Substitutions in a minibinder against a Bacteroidales zinc finger protein

The target is a zinc finger CHC2-type domain-containing protein from Bacteroidales.

Target sequence: MNIEQAKRIKLEKFLNKLGMEPVEANGNCLWYYSPFRKEEVPSFIVDVNNNVWFDQGTDKGGNIIELAKQLYQTDIMPFLLDKIDEIAPAVPPTKFDILSLTGLEETVKFVTIEELKSIKDIAYFTSRNIDIAIADKYCKQISFRFNDRDCQAVAFPNIHGGYELRSNIYSGHMLPLAISIVRMNPNVITSSCCIFTDFIDFLSYKTLLAHGETEILVEKFADTYILNSPSLISKALPNLNAYSHIYCYLNNDKTGRAITETIQGAFADRHVVDASERYADFQNVSTYLQKKSWRKK

Starting binder sequence: GNRELSNLLDHPISDEDADEIEEAVPVRIAALIDSSGQPEAQQLIYFIPGGGIRVRFALSGVDEDLADEIDAAVERILARY

Backbone model:
């Protein structure tokens, strides 16, 4: 995202993505409670025609860039543009929201997969407390064009040549769908495996391991299985037959518990550990890592 | 050819409904490609949240009939919500 792209994002939409609704509307002005403080009278005004804001409490105002400066308390433009890109997706907002356009085709040009290089990819991982050296070991960058826009995401390979995709503003897939497997060592048979929901949880686990965290770690000498989709559990189960110890690092939600129970039922004669209990206060390993305070780097 | 398709659900949905859509769409597209016999097909699918959900997919190596079938299948999934 560049400065001109950011300025075209409507302030009303940006604030809505932050979970804010106007309290009052008067002509071309929308009134909000200030995003900068707690108050009982709305004092933050958005002029929808000029796409600018004004806060009566601070006497400050401006465009979306100035709003981001105030929200994040920094003038660092690459950081601000990344935050705006994360909150307001790159897809243009249209009033007509056309589902399809007859006779208008865009060719996806230059789908390329390369080493992690961009500052966006680095910021994606560091904002999640993921060790960049670990991310670089396992992840690639995918680049493609969509409607004459350059698009970019981090990519994690599966066993069938597809990828799981993540960016600050979207998630996706490059098909085919498959599980991902990371083996400890192709020359050593381990009796233990860990199973994760997605690659962000796997990278979070590896970051915790590399930083000496022992609270959620159960086994450091294990093969890794990543589901990538709940529907792929049936594809994973035959692979798990090779292990006497299975450690489930799945989500603390209905779907994650159901998958853990499926594994426990299929391997009732094995040592199956529900490792999600070790991060019970968090939805997943990645949320646990993001909210954990680090004393050493 | 290469095709780019975009489908929009333009009313608010729950996080659970968004998760169901994000699961169902890639599974259905994969199934259609597998049954079509077009092994060179590549598909990039991504989901844009906000006010609902937008599903975008770029198709490479699919013919017009398969691309139309995929588009219709995605529309049917969104129509359930």
């Amino acid at each position: 995202m560049n400065i001109e792209q950011a300025k075209r994002i409507k302030l009303e939409k940006f604030l809505n993505k932050l979970g804010m609704e106007p309290v009052e509307a008067n002509g071309n002005c929308l009134w909000y409670y200030s995003p900068f403080r707690k108050e009982e009278v709305p004092s933050f005004i958005v002029d929808v025609n000029n796409n600018v804001w004004f806060d009566q409490g601070t006497d400050k105002g401006g465009n979306i860039i100035e709003l981001a400066k105030q929200l994040y308390q920094t003038d660092i433009m690459p950081f601000l543009l990344d935050k705006i890109d994360e909150i307001a997706p790159a897809v243009p907002p249209t009033k007509f929201d056309i589902l399809s356009l007859t006779g208008l085709e865009e060719t996806v040009k230059f789908v390329t997969i390369e080493e992690l290089k961009s500052i966006k990819d680095i910021a994606y991982f560091t904002s999640r407390n993921i060790d960049i050296a670990i991310a670089d070991k396992y992840c690639k960058q995918i680049s493609f064009r969509f409607n004459d826009r350059d698009c970019q995401a981090v990519a994690f390979p599966n066993i069938h040549g597809g990828y799981e995709l993540r960016s600050n503003i979207y998630s996706g897939h490059m098909l085919p769908l498959a599980i991902s497997i990371v083996r400890m060592n192709p020359n050593v048979i381990t009796s233990s495996c860990c199973i994760f929901t997605d690659f962000i949880d796997f990278l979070s686990y590896k970051t915790l391991l590399a930083h000496g965290e022992t609270e959620i770690l159960v086994e450091k000498f294990a093969d890794t299985y990543i589901l990538n989709s709940p529907s792929l559990i049936s594809k994973a189960l035959p692979n798990l037959n090779a292990y006497s110890h299975i450690y489930c690092y799945l989500n603390n939600d209905k779907t994650g518990r159901a998958i853990t129970e499926t594994i426990q039922g299929a391997f009732a004669d094995r040592h199956v550990v529900d490792a999600s209990e070790r991060y019970a206060d968090f939805q997943n390993v990645s949320t646990y890592l993001q909210k954990k305070s680090w004393r050493k780097k | 050819g290469n095709r780019e398709l975009s489908n929009l659900l333009d009313h608010p949905i729950s996080d659970e409904d968004a998760d169901e859509i994000e699961e169902a769409v890639p599974v259905r597209i994969a199934a259609l490609i597998d049954s079509s016999g077009q092994p060179e097909a590549q598909q990039l699918i991504y989901f844009i949240p906000g006010g609902g959900i937008r599903v975008r997919f770029a198709l490479s190596g699919v013919d017009e009939d398969l691309a139309d079938e995929i588009d219709a299948a995605v529309e049917r999934i969104l129509a359930r919500y």

Nothing here is measured in a lab: the structures are predicted, and each effect is judged from the computed interface.

Problem. How does E22W, in the starting binder's first helix, fare?

Solution. It is disfavored by the calculation, so the starting design remains the incumbent, the best so far. Glu22 grazes target Ser171 and His173, whereas the mutant cannot be placed reliably. A bulky indole may suit this polar spot less well than a carboxylate.

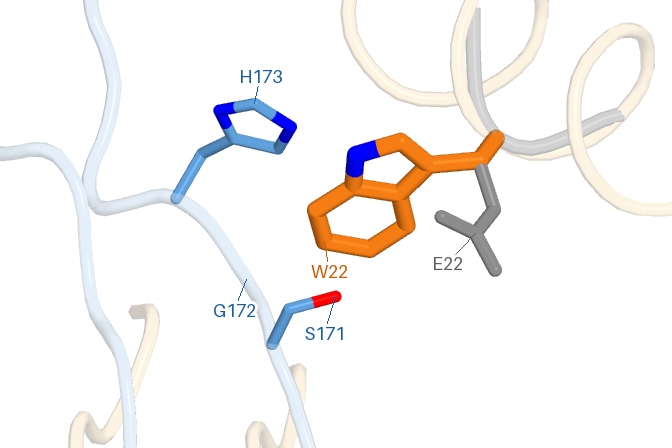
E22W on the earlier pose, with the old side chain gray, the new one orange and target Ser171, Gly172 and His173 blue. These views use one predicted model apiece and draw its polar contacts as dashes; some don't hold up in repeat predictions, and the text doesn't count them.

Problem. What does N2L do in the binder's first strand?

Solution. It is predicted to weaken binding and is dropped. Asn2 only brushes target Thr107 and Val108, yet with leucine the docking becomes uncertain. Such faint contacts do not explain the loss.

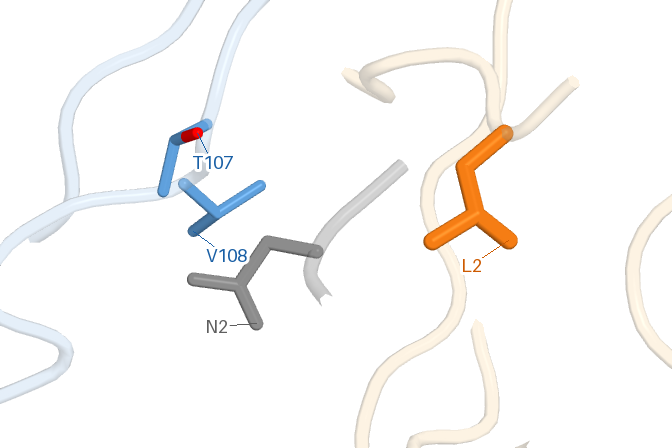
N2L on the earlier pose, beside target Thr107 and Val108.

Problem. What happens when E4L, in the binder's first strand, is combined with Y46L, in its second?

Solution. The mutant outperforms the incumbent in silico and replaces it. Leu4 rests against target Phe146 as Glu4 did, but gives up a hydrogen bond to the backbone of target Asn147. Leu46 keeps the tyrosine's target partners, Phe144, Phe146 and Tyr170. The binder shifts, and its Leu44 leaves target Leu165. Nonpolar leucines plausibly suit this aromatic patch, though neither substitution can be credited alone.

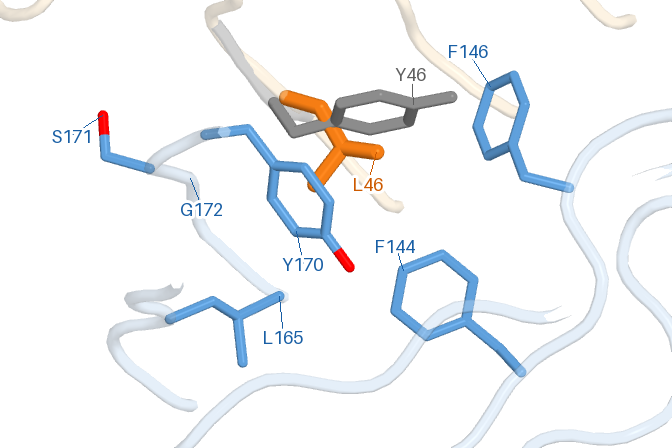
Y46L, with the old binder laid onto the new pose, among target residues including Phe144, Phe146 and Tyr170.

Problem. E75Q removes a charge from the binder's second helix. What follows?

Solution. This mutant is less likely to bind, by the model, so Glu75 stays. Neither side chain makes lasting contact with the target, leaving the result unexplained by the interface.

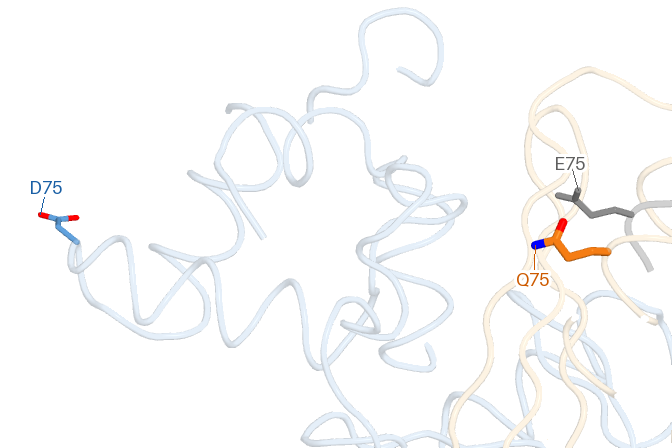
E75Q, shown with target Asp75.

Problem. How does the binder's second strand respond to I45F?

Solution. The substitution is expected to reduce affinity sharply and is discarded. Ile45 forms a backbone-to-backbone hydrogen bond with target His173 and lies against target Leu175. With phenylalanine, no dependable binding arrangement emerges. Both side chains are hydrophobic, so size or shape probably matters.

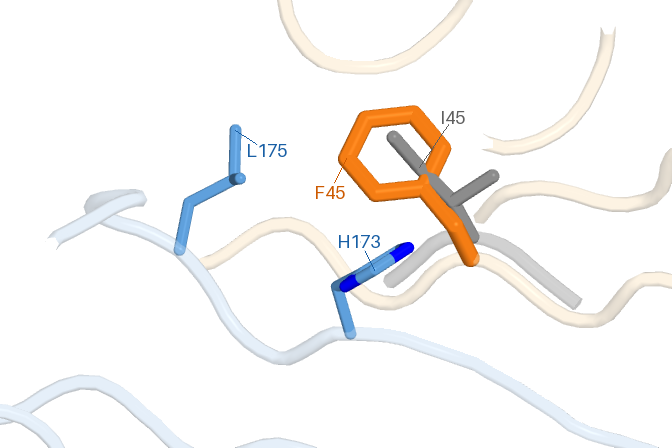
I45F, with target His173 and Leu175.

Problem. What about I45Q at the same position?

Solution. It is strongly disfavored by the calculation, and Ile45 is retained. The defined contacts with target His173 and Leu175 again give way to an uncertain placement. Taken with phenylalanine, polar glutamine suggests a need for a compact hydrophobic residue, perhaps helped by isoleucine's beta branching, which favors strands.

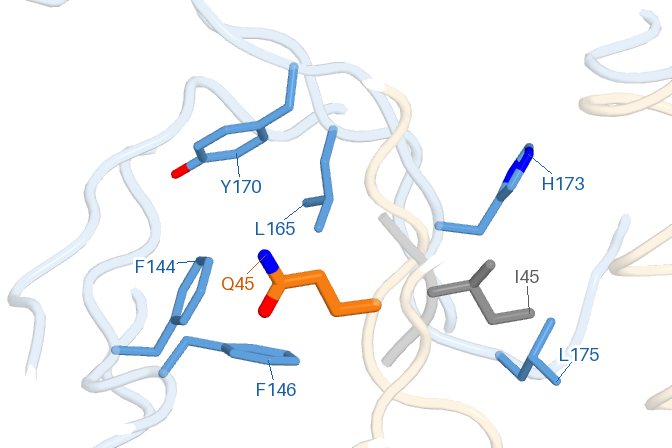
I45Q on the earlier pose, with target residues including His173 and Leu175.

Problem. What is the effect of A30Q in the binder's first helix?

Solution. It is predicted to strengthen binding and joins the incumbent. Ala30 scarcely reaches target Leu175. In a shifted pose, Gln30 lies against target Pro176 and hydrogen bonds to the backbone of target Leu177. The longer side chain appears to bridge a gap and bring its amide to a backbone partner.

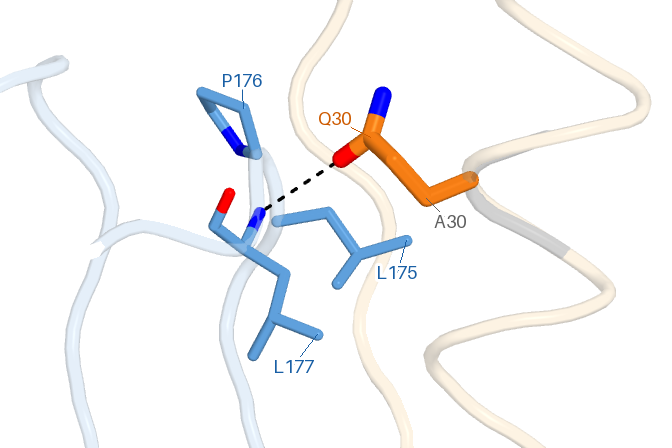
A30Q, with the old binder laid onto the new pose, near target Leu175, Pro176 and Leu177.

Problem. How does F57T, in the binder's third strand, compare?

Solution. The calculation favors it, and it is carried forward. Phe57 skims target Phe146, while Thr57 has no persistent target contact. The binder repositions, bringing its Phe47 against target Gly172, so the benefit may be indirect.

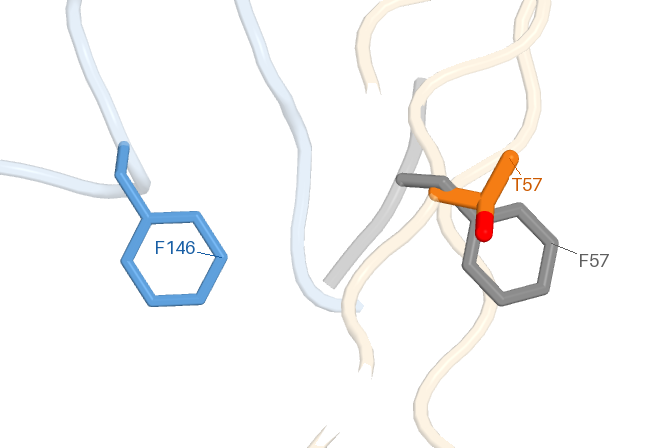
F57T, with target Phe146.

Problem. Back in the binder's first helix, what does Q30E do?

Solution. It underperforms badly in silico, and Gln30 stays. Glutamine engages target Pro176 and the Leu177 backbone, but the glutamate mutant finds no convincing pose. The two are nearly the same size, which points to the added charge or the lost hydrogen bond donor.

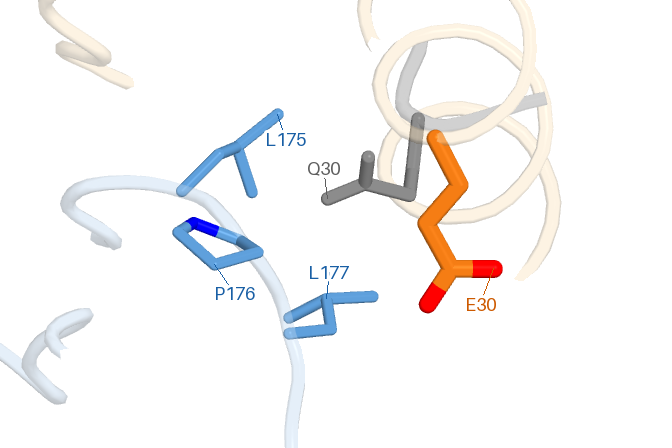
Q30E on the earlier pose, beside target Leu175, Pro176 and Leu177.

Problem. And Q30R, with the opposite charge?

Solution. By the model, this mutant is far less likely to bind, so the incumbent stands. Arg30 trades glutamine's contacts for a glancing touch on target Leu175. As the binder moves, its Leu44 gains target Met174, but its Leu4, Pro26 and Ile29 lose target Glu106, Leu177 and Leu175, respectively. Arginine can donate hydrogen bonds, so glutamine's advantage probably also involves length and neutrality.

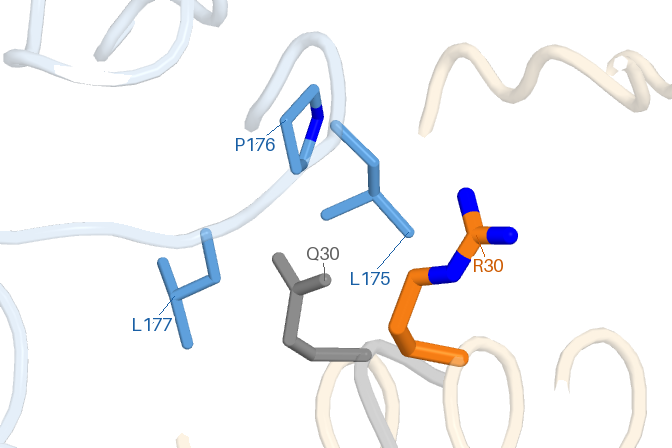
Q30R, with target Leu175, Pro176 and Leu177.

Problem. What comes of G50K in a binder loop?

Solution. Predicted binding is essentially unchanged, and the incumbent keeps Gly50. Neither residue holds a contact with the target, which may explain the tolerance.

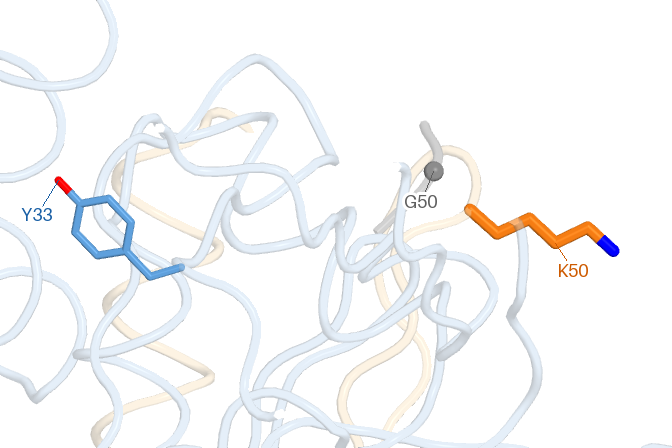
G50K, shown with target Tyr33.

Problem. How do I45W and F47M fare together in the binder's second strand?

Solution. The pair is predicted to weaken binding greatly and is set aside. In the incumbent, Ile45 and Phe47 pair their backbones with target His173 and Ser171, respectively. Ile45 also meets target Leu175, and Phe47 covers target Ser171 and Gly172. The mutant has no trustworthy placement. An oversized tryptophan would fit the earlier pattern at position 45, but its effect cannot be separated from methionine's.

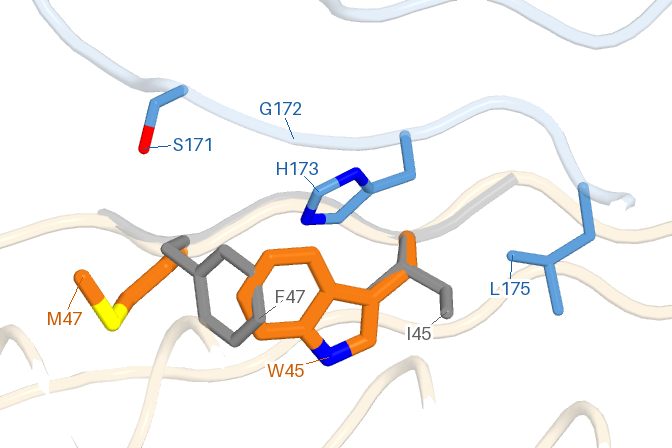
I45W and F47M on the earlier pose, with target Ser171, Gly172, His173 and Leu175.

Problem. Q43A shortens a side chain on the same binder strand. What is the result?

Solution. It is expected to enhance affinity, and the mutant becomes the incumbent. Like Gln43, Ala43 sits against target Leu175 and shares a backbone hydrogen bond with it. The long polar side chain seems dispensable, although the unchanged contacts do not account for the gain.

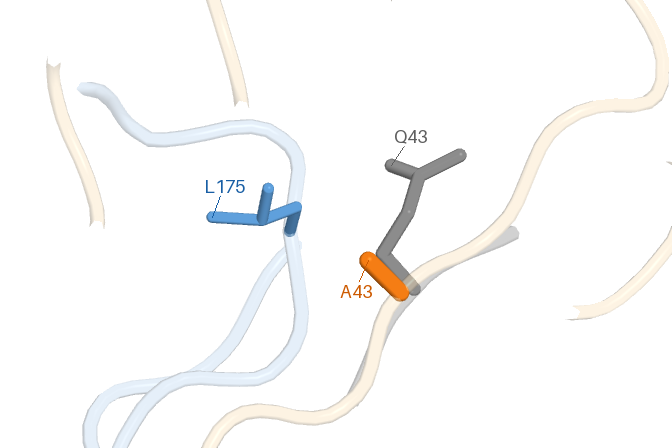
Q43A, with target Leu175.

Problem. What does P49Y do at the end of the binder's second strand?

Solution. In silico it underperforms by a wide margin, so Pro49 remains. Proline lightly touches target Ile169, while the tyrosine mutant's position is unresolved. Proline's rigidity may shape the local backbone, or tyrosine may lack room.

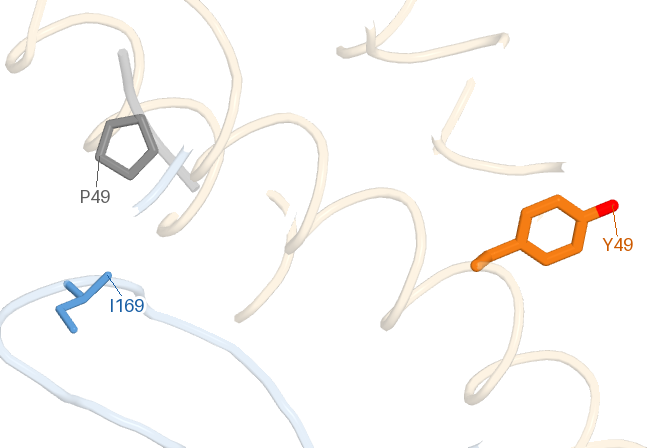
P49Y on the earlier pose, near target Ile169.

The best design overall carries E4L, A30Q, Q43A, Y46L and F57T. It far outperforms the starting binder in silico, and its interface is predicted with confidence.

Final binder sequence: GNRLLSNLLDHPISDEDADEIEEAVPVRIQALIDSSGQPEAQALILFIPGGGIRVRTALSGVDEDLADEIDAAVERILARY

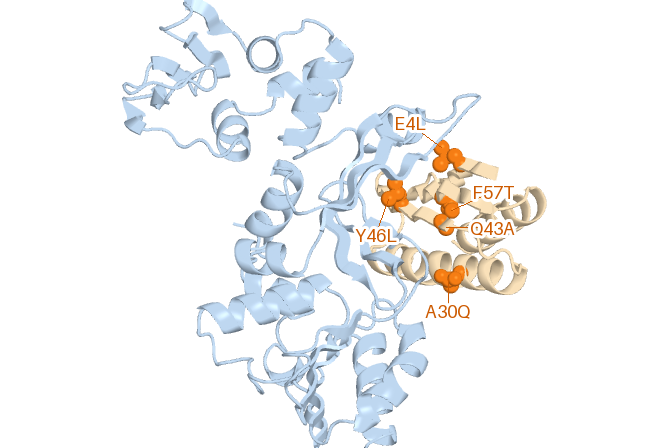
The final complex, with the target pale blue, the binder pale orange and side chains that differ from the start as orange spheres.

The predictions favor a binder strand whose positions 43, 45 and 47 pair backbones with target Leu175, His173 and Ser171. Small alanine is preferred to glutamine at 43, and compact, hydrophobic isoleucine to phenylalanine or glutamine at 45. Nonpolar side chains suit the target's aromatic patch, where binder Leu44 and Leu46 meet Phe144, and Leu46 also meets Tyr170. In the final pose, binder Arg56 lies against target Phe146 and binder Leu4 against target Glu106.

On the binder's first helix, the model favors neutral glutamine at 30, reaching target Pro176 and the Leu177 backbone. Binder Pro26 and Ile29 cover target His173 and Leu175, while binder Glu22 and Glu23 hydrogen bond to target Ser171 and Ser229. The predictions argue against charge at binder position 30, aromatic or polar replacements at 45, and large aromatics at 22 or 49. They also favor keeping binder Asn2 and Glu75, despite their having little or no contact with the target.